# A nanobody against a pentapeptide repeat-containing protein

The target is a pentapeptide repeat-containing protein from Chloroflexota.

Target sequence: MHETDLRGADLNRAFLFNAYLRKADMRGADLYRTNLSEVDLRGTDLRGVDLREADLDKADLDGVKYNERTRWPQGLVHYFTRALLED

Starting nanobody, numbered sequentially along the chain: QVQLQESGGGLVQAGGSLRLSCAASGSLSKSAAMGWYRQAPGKQRELVAVIWLDITNYADSVKGRFTISRDNAKNTVYLQMDSLRPEDTAVYYCNALGLGWSNPEYWGQGTQVTVSS

None of these binders has been made or tested, so all structures and outcomes are computed rather than measured.

## CDR2 and the CDR1 edge

The first candidate carries D54->E in CDR2, and computed binding stays about level with the starting design, which serves as the reference. Binder D54 hydrogen-bonds to target Y66, whereas the longer glutamate only grazes it. That hydrogen bond seems to contribute little, and the swap is not kept.

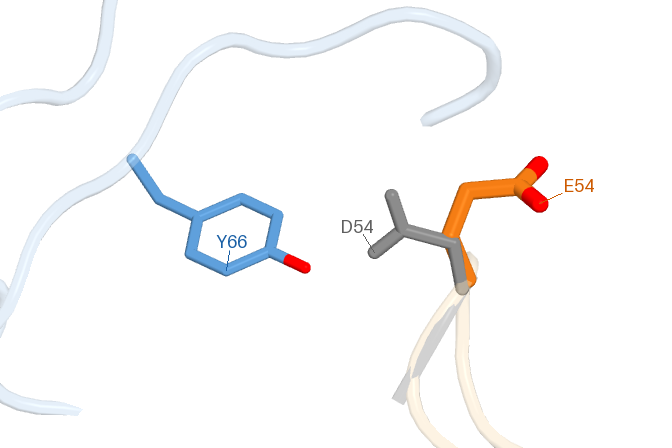
D54->E beside target Y66, with the old side chain in gray, the new one in orange and the target in blue. Throughout, dashed lines are the polar contacts of just the one model drawn; the text counts only contacts that most of the models share.

In CDR1, S27->Q is computed to be roughly neutral. The serine hardly reaches target K58, while glutamine lies against it and forms a hydrogen bond. The gain may be offset by the cost of ordering flexible side chains, and the reference keeps S27.

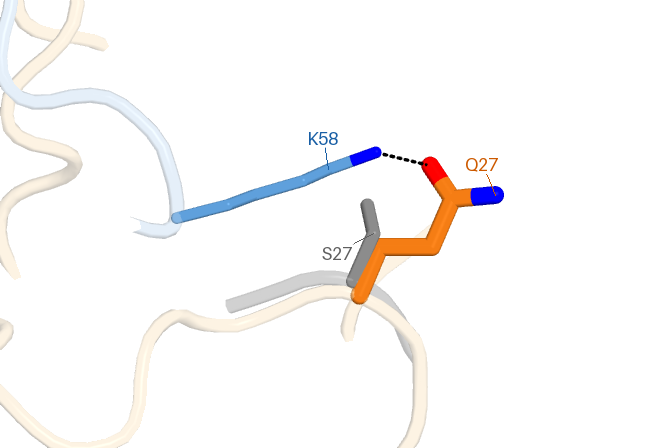
S27->Q with target K58.

The CDR2 swap W52->I is predicted to destabilize the complex greatly. In the reference, the tryptophan rests against target W72 and L76, but the isoleucine variant cannot be placed reliably. A small, branched side chain probably cannot cover the hydrophobic surface that a flat ring does.

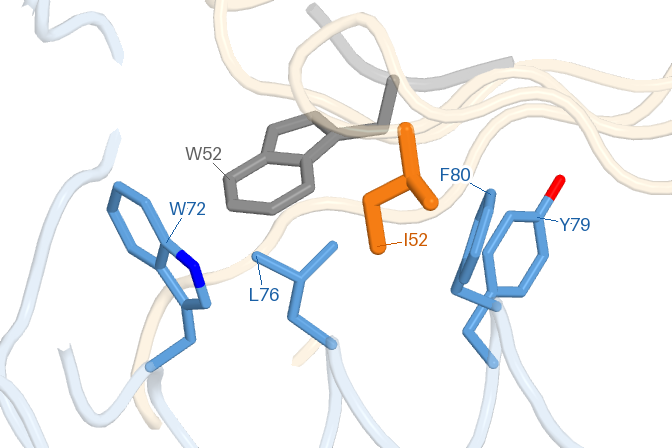
W52->I laid onto the reference pose, with target W72, L76, Y79 and F80.

## CDR3 and the surroundings of target Y79

With N95->R in CDR3, computed binding goes down sharply. Binder N95 both touches target Y79 and hydrogen-bonds to it. The variant has no dependable pose, though a long, charged arginine plausibly overshoots a partner that the short amide meets neatly.

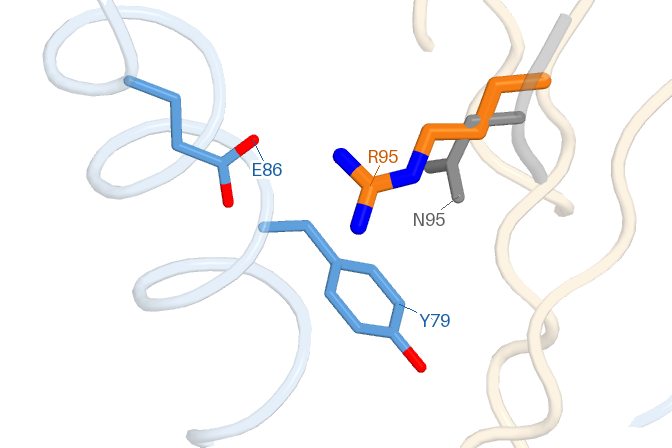
N95->R with target Y79 and E86.

Further along CDR3, G100->K is computed to be unfavorable. The glycine makes only marginal contact with target D55 and D57. These acidic residues could in principle pair with lysine, but no trustworthy structure emerges to show it. The loop may depend on glycine's backbone freedom.

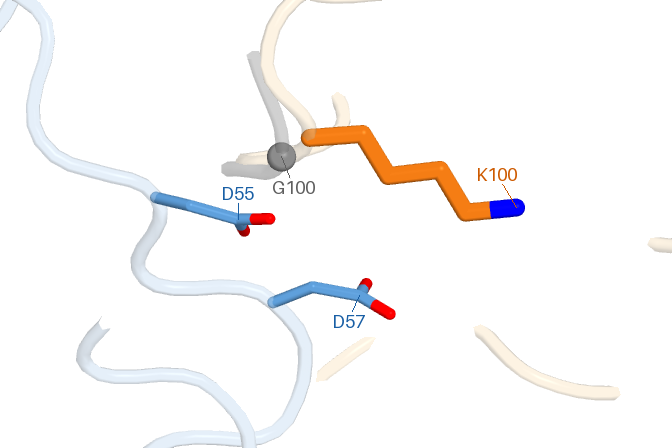
G100->K with target D55 and D57.

A33->R, in CDR1, is predicted to be strongly destabilizing. The alanine's methyl group sits against target Y79, and with arginine there the binding geometry becomes uncertain. The likely problem is bulk in a tight spot, perhaps compounded by burying a charge.

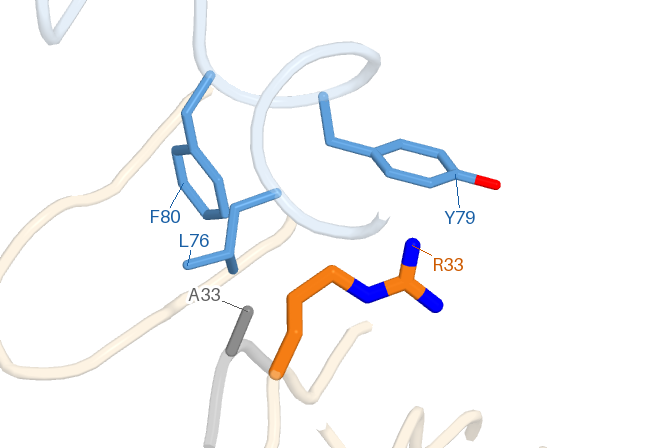
A33->R with target L76, Y79 and F80.

Computed binding also goes far down for A33->L. The alanine's contact with target Y79 again gives way to a complex that cannot be modelled with confidence. Because leucine is uncharged and hydrophobic, size is the simplest explanation for both swaps at this position.

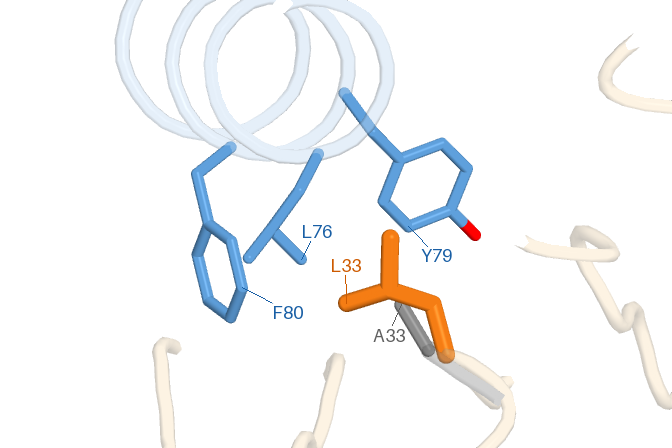
A33->L with target L76, Y79 and F80.

The nearby CDR1 swap G35->T is computed to be highly unfavorable. Binder G35 hydrogen-bonds to target Y79 through its backbone, which requires a close approach. The variant's placement is unresolved, but a branched side chain could keep the tyrosine from coming that near.

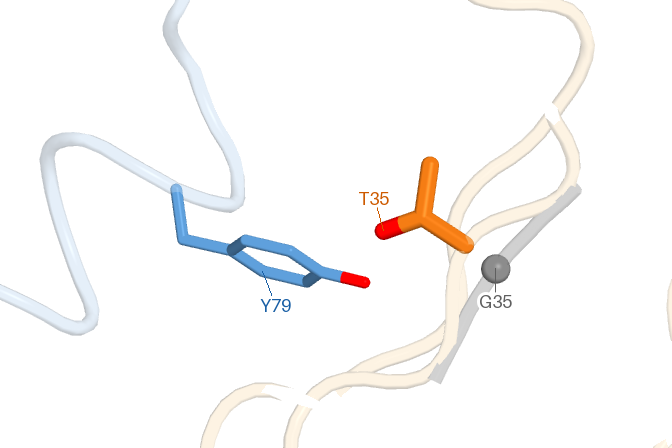
G35->T laid onto the reference pose, with target Y79.

G35->M is likewise predicted to destabilize the complex severely, and it yields no reliable structure. Methionine is unbranched and flexible, so branching alone is unlikely to be the issue. The backbone bond to target Y79 may leave little room for any side chain.

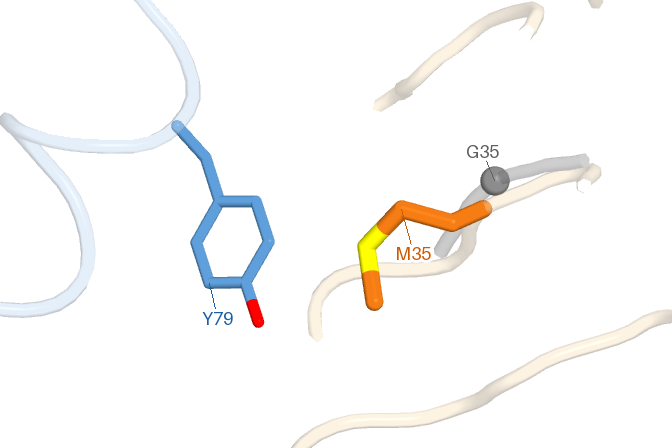
G35->M with target Y79.

## The hydrophobic surface from target L56 to L76

For the candidate with L99->F in CDR3, computed binding goes down steeply. Binder L99 nestles against target L56, and their backbones share a hydrogen bond. Where phenylalanine would sit is unclear, but its wider, rigid ring may push those backbones apart.

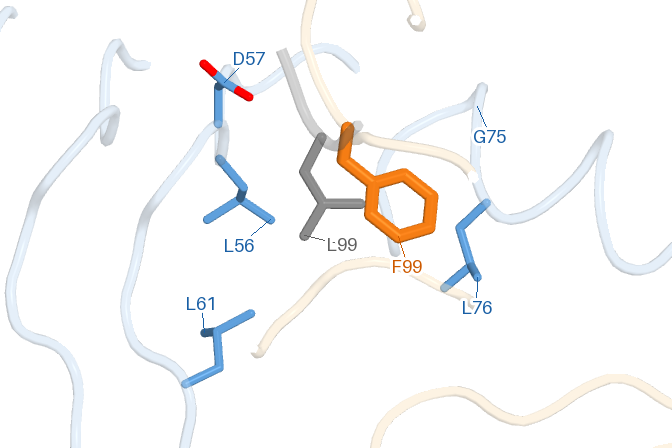
L99->F with target L56, D57, L61, G75 and L76.

Back in CDR2, W52->L is computed to be unfavorable, though less so than isoleucine. No convincing arrangement replaces the tryptophan's contacts with target W72 and L76. Both aliphatic swaps lose ground, which suggests that hydrophobicity alone is not enough here.

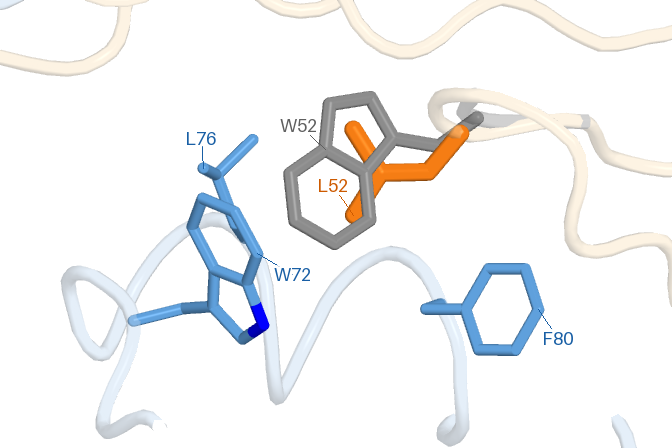
W52->L with target W72, L76 and F80.

L99->R is predicted to destabilize the complex by a wide margin. The leucine's fit against target L56 gives way to an uncertain pose. Arginine brings charge to a nonpolar contact and, like phenylalanine, may simply be too large.

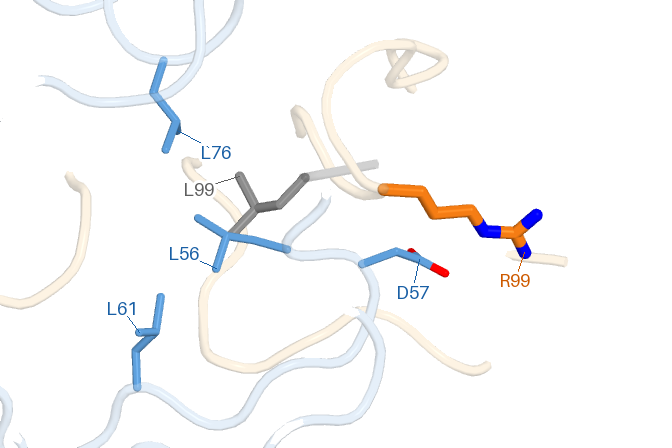
L99->R with target L56, D57, L61 and L76.

L99->I leaves computed binding essentially unchanged. Isoleucine preserves the packing and backbone bond with target L56, adds a backbone bond to target D57, and reaches target P73 and L76. CDR1 contacts shift as well: binder K30 gains a salt bridge to target D60, binder S31 trades its contacts with target L61 for a hydrogen bond to the backbone of target L56, and binder S29 loses its bond to the backbone of target A59.

The gains and losses appear to cancel, and the reference keeps L99. Taken together, the swaps here point to a site suited to an aliphatic side chain of leucine's size.

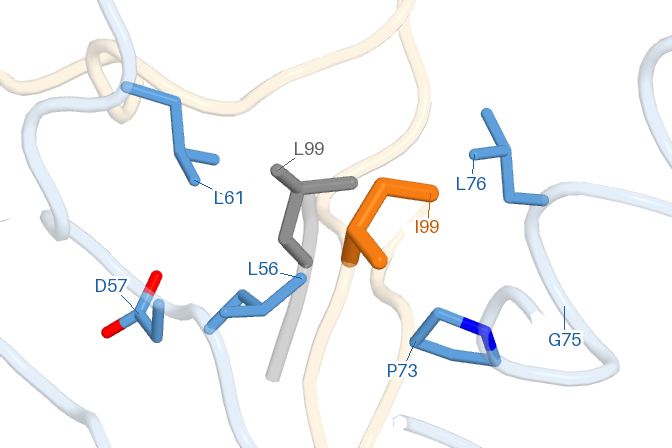
L99->I with target L56, D57, L61, P73, G75 and L76.

## CDR2 beside target Y66

The CDR2 swap I55->T is computed to be about neutral and is not carried forward. Isoleucine lies against target Y66 and F80, while threonine keeps the F80 contact and hydrogen-bonds to Y66. Elsewhere, binder L99 gains contact with target L76, and binder W101 loses its bond to the backbone of target E53. The polar contact may roughly compensate for the lost packing.

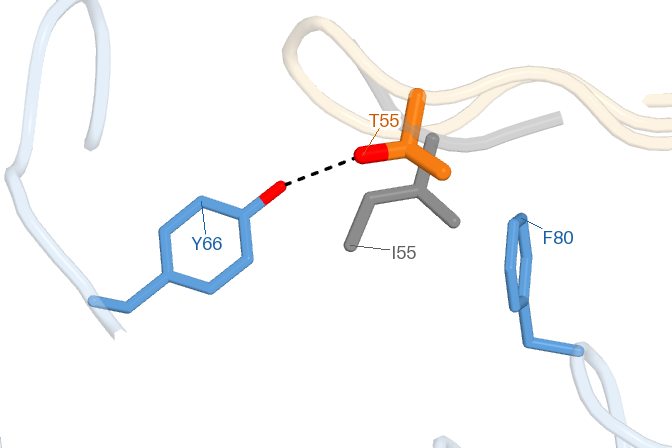
I55->T with target Y66 and F80.

With I55->M, computed binding goes up, and this candidate becomes the reference. Methionine touches target Y66 and F80 just as isoleucine does, and binder L99 picks up target L76. The L76 contact also appears with threonine, so it may not be the whole explanation. Possibly the flexible, sulfur-containing chain fits the aromatic rings more closely.

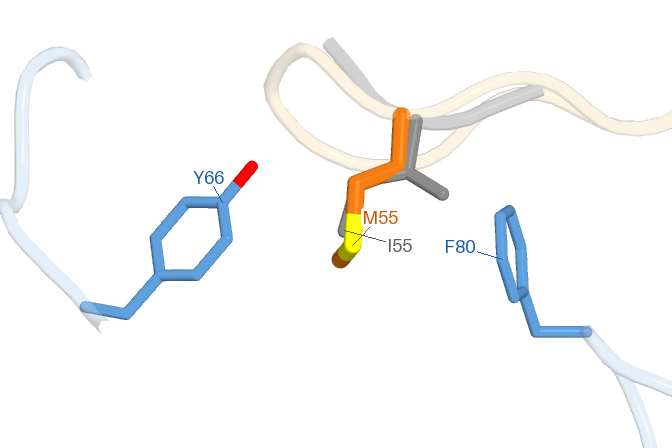
I55->M with target Y66 and F80.

On the reference that now carries M55, D54->E again makes no appreciable difference to computed binding. Here aspartate and glutamate alike only skim target Y66, which suggests a peripheral position. D54 stays.

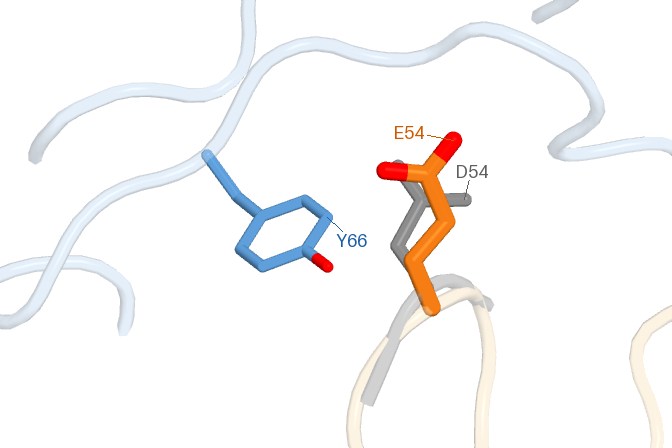
D54->E in the M55 background, with target Y66.

## The CDR1 edge and the CDR2 core

S29->G in CDR1 is predicted to stabilize the complex, and it joins M55 in the reference. The serine leans on target K58 and hydrogen-bonds to the backbone of target A59, whereas glycine retains only a faint contact with K58. The contacts do not explain the gain, although glycine might let the loop adopt a less strained shape.

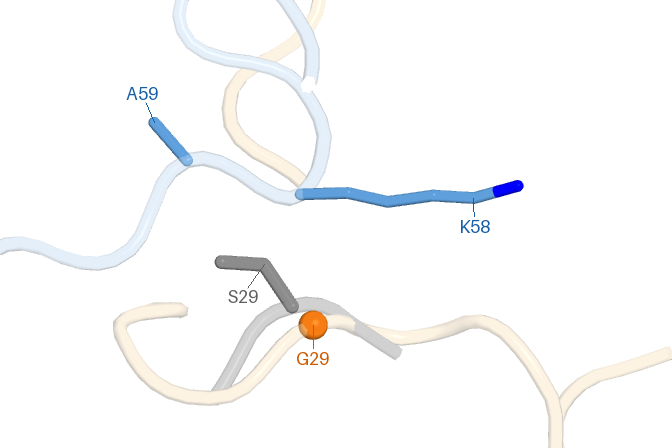
S29->G with target K58 and A59.

W52->F in CDR2 is computed to be favorable against the reference with G29 and M55, and it is kept. Phenylalanine holds the tryptophan's contacts with target W72 and L76 and adds target L61 and F80, while neighboring binder L53 gains target V64. Given the losses with isoleucine and leucine, the site seems to prefer an aromatic ring, and the smaller ring may seat itself more snugly.

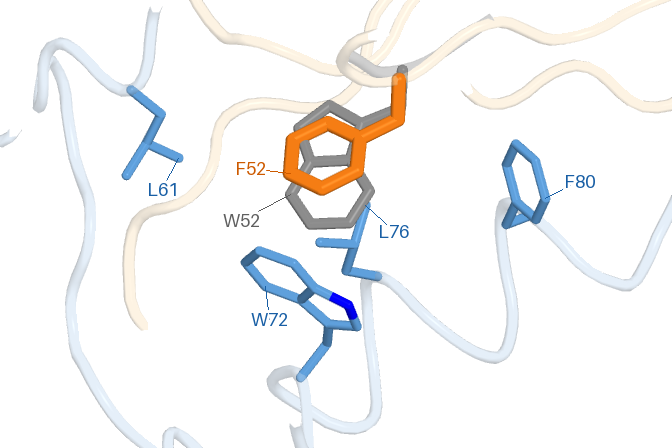
W52->F with target L61, W72, L76 and F80.

## The whole interface

The best design overall combines S29->G, W52->F and I55->M. Its computed binding is far above that of the starting design, and its interface is predicted with moderate confidence.

Final sequence: QVQLQESGGGLVQAGGSLRLSCAASGSLGKSAAMGWYRQAPGKQRELVAVIFLDMTNYADSVKGRFTISRDNAKNTVYLQMDSLRPEDTAVYYCNALGLGWSNPEYWGQGTQVTVSS

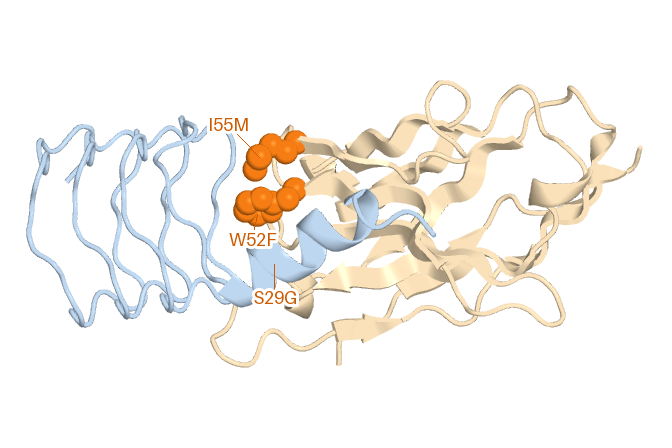
The final complex, with the target in pale blue, the binder in pale orange and the side chains that differ from the start as orange spheres.

The predictions favor a binder that leaves room for target Y79 and covers the hydrophobic surface beside it. Around that tyrosine, this means small residues at binder A33 and G35 and a short polar one at N95. Binder position 52 does best with an aromatic ring, with phenylalanine ahead of tryptophan, and position 55 with methionine against target Y66 and F80. Binder position 99 suits leucine or isoleucine, with its backbone paired to target L56.

At the binder's edge, the predictions favor glycine at 29 and are indifferent to the swaps tried at 27 and 54, so an extra hydrogen bond is no guarantee of a gain. Binder Y37 and E105 engage target R82 in both the starting and final models, but no candidate tests their importance. The changes to avoid, as computed, are added bulk at binder positions 33 and 35, arginine at 95, leucine or isoleucine at 52, phenylalanine or arginine at 99, and lysine in place of G100.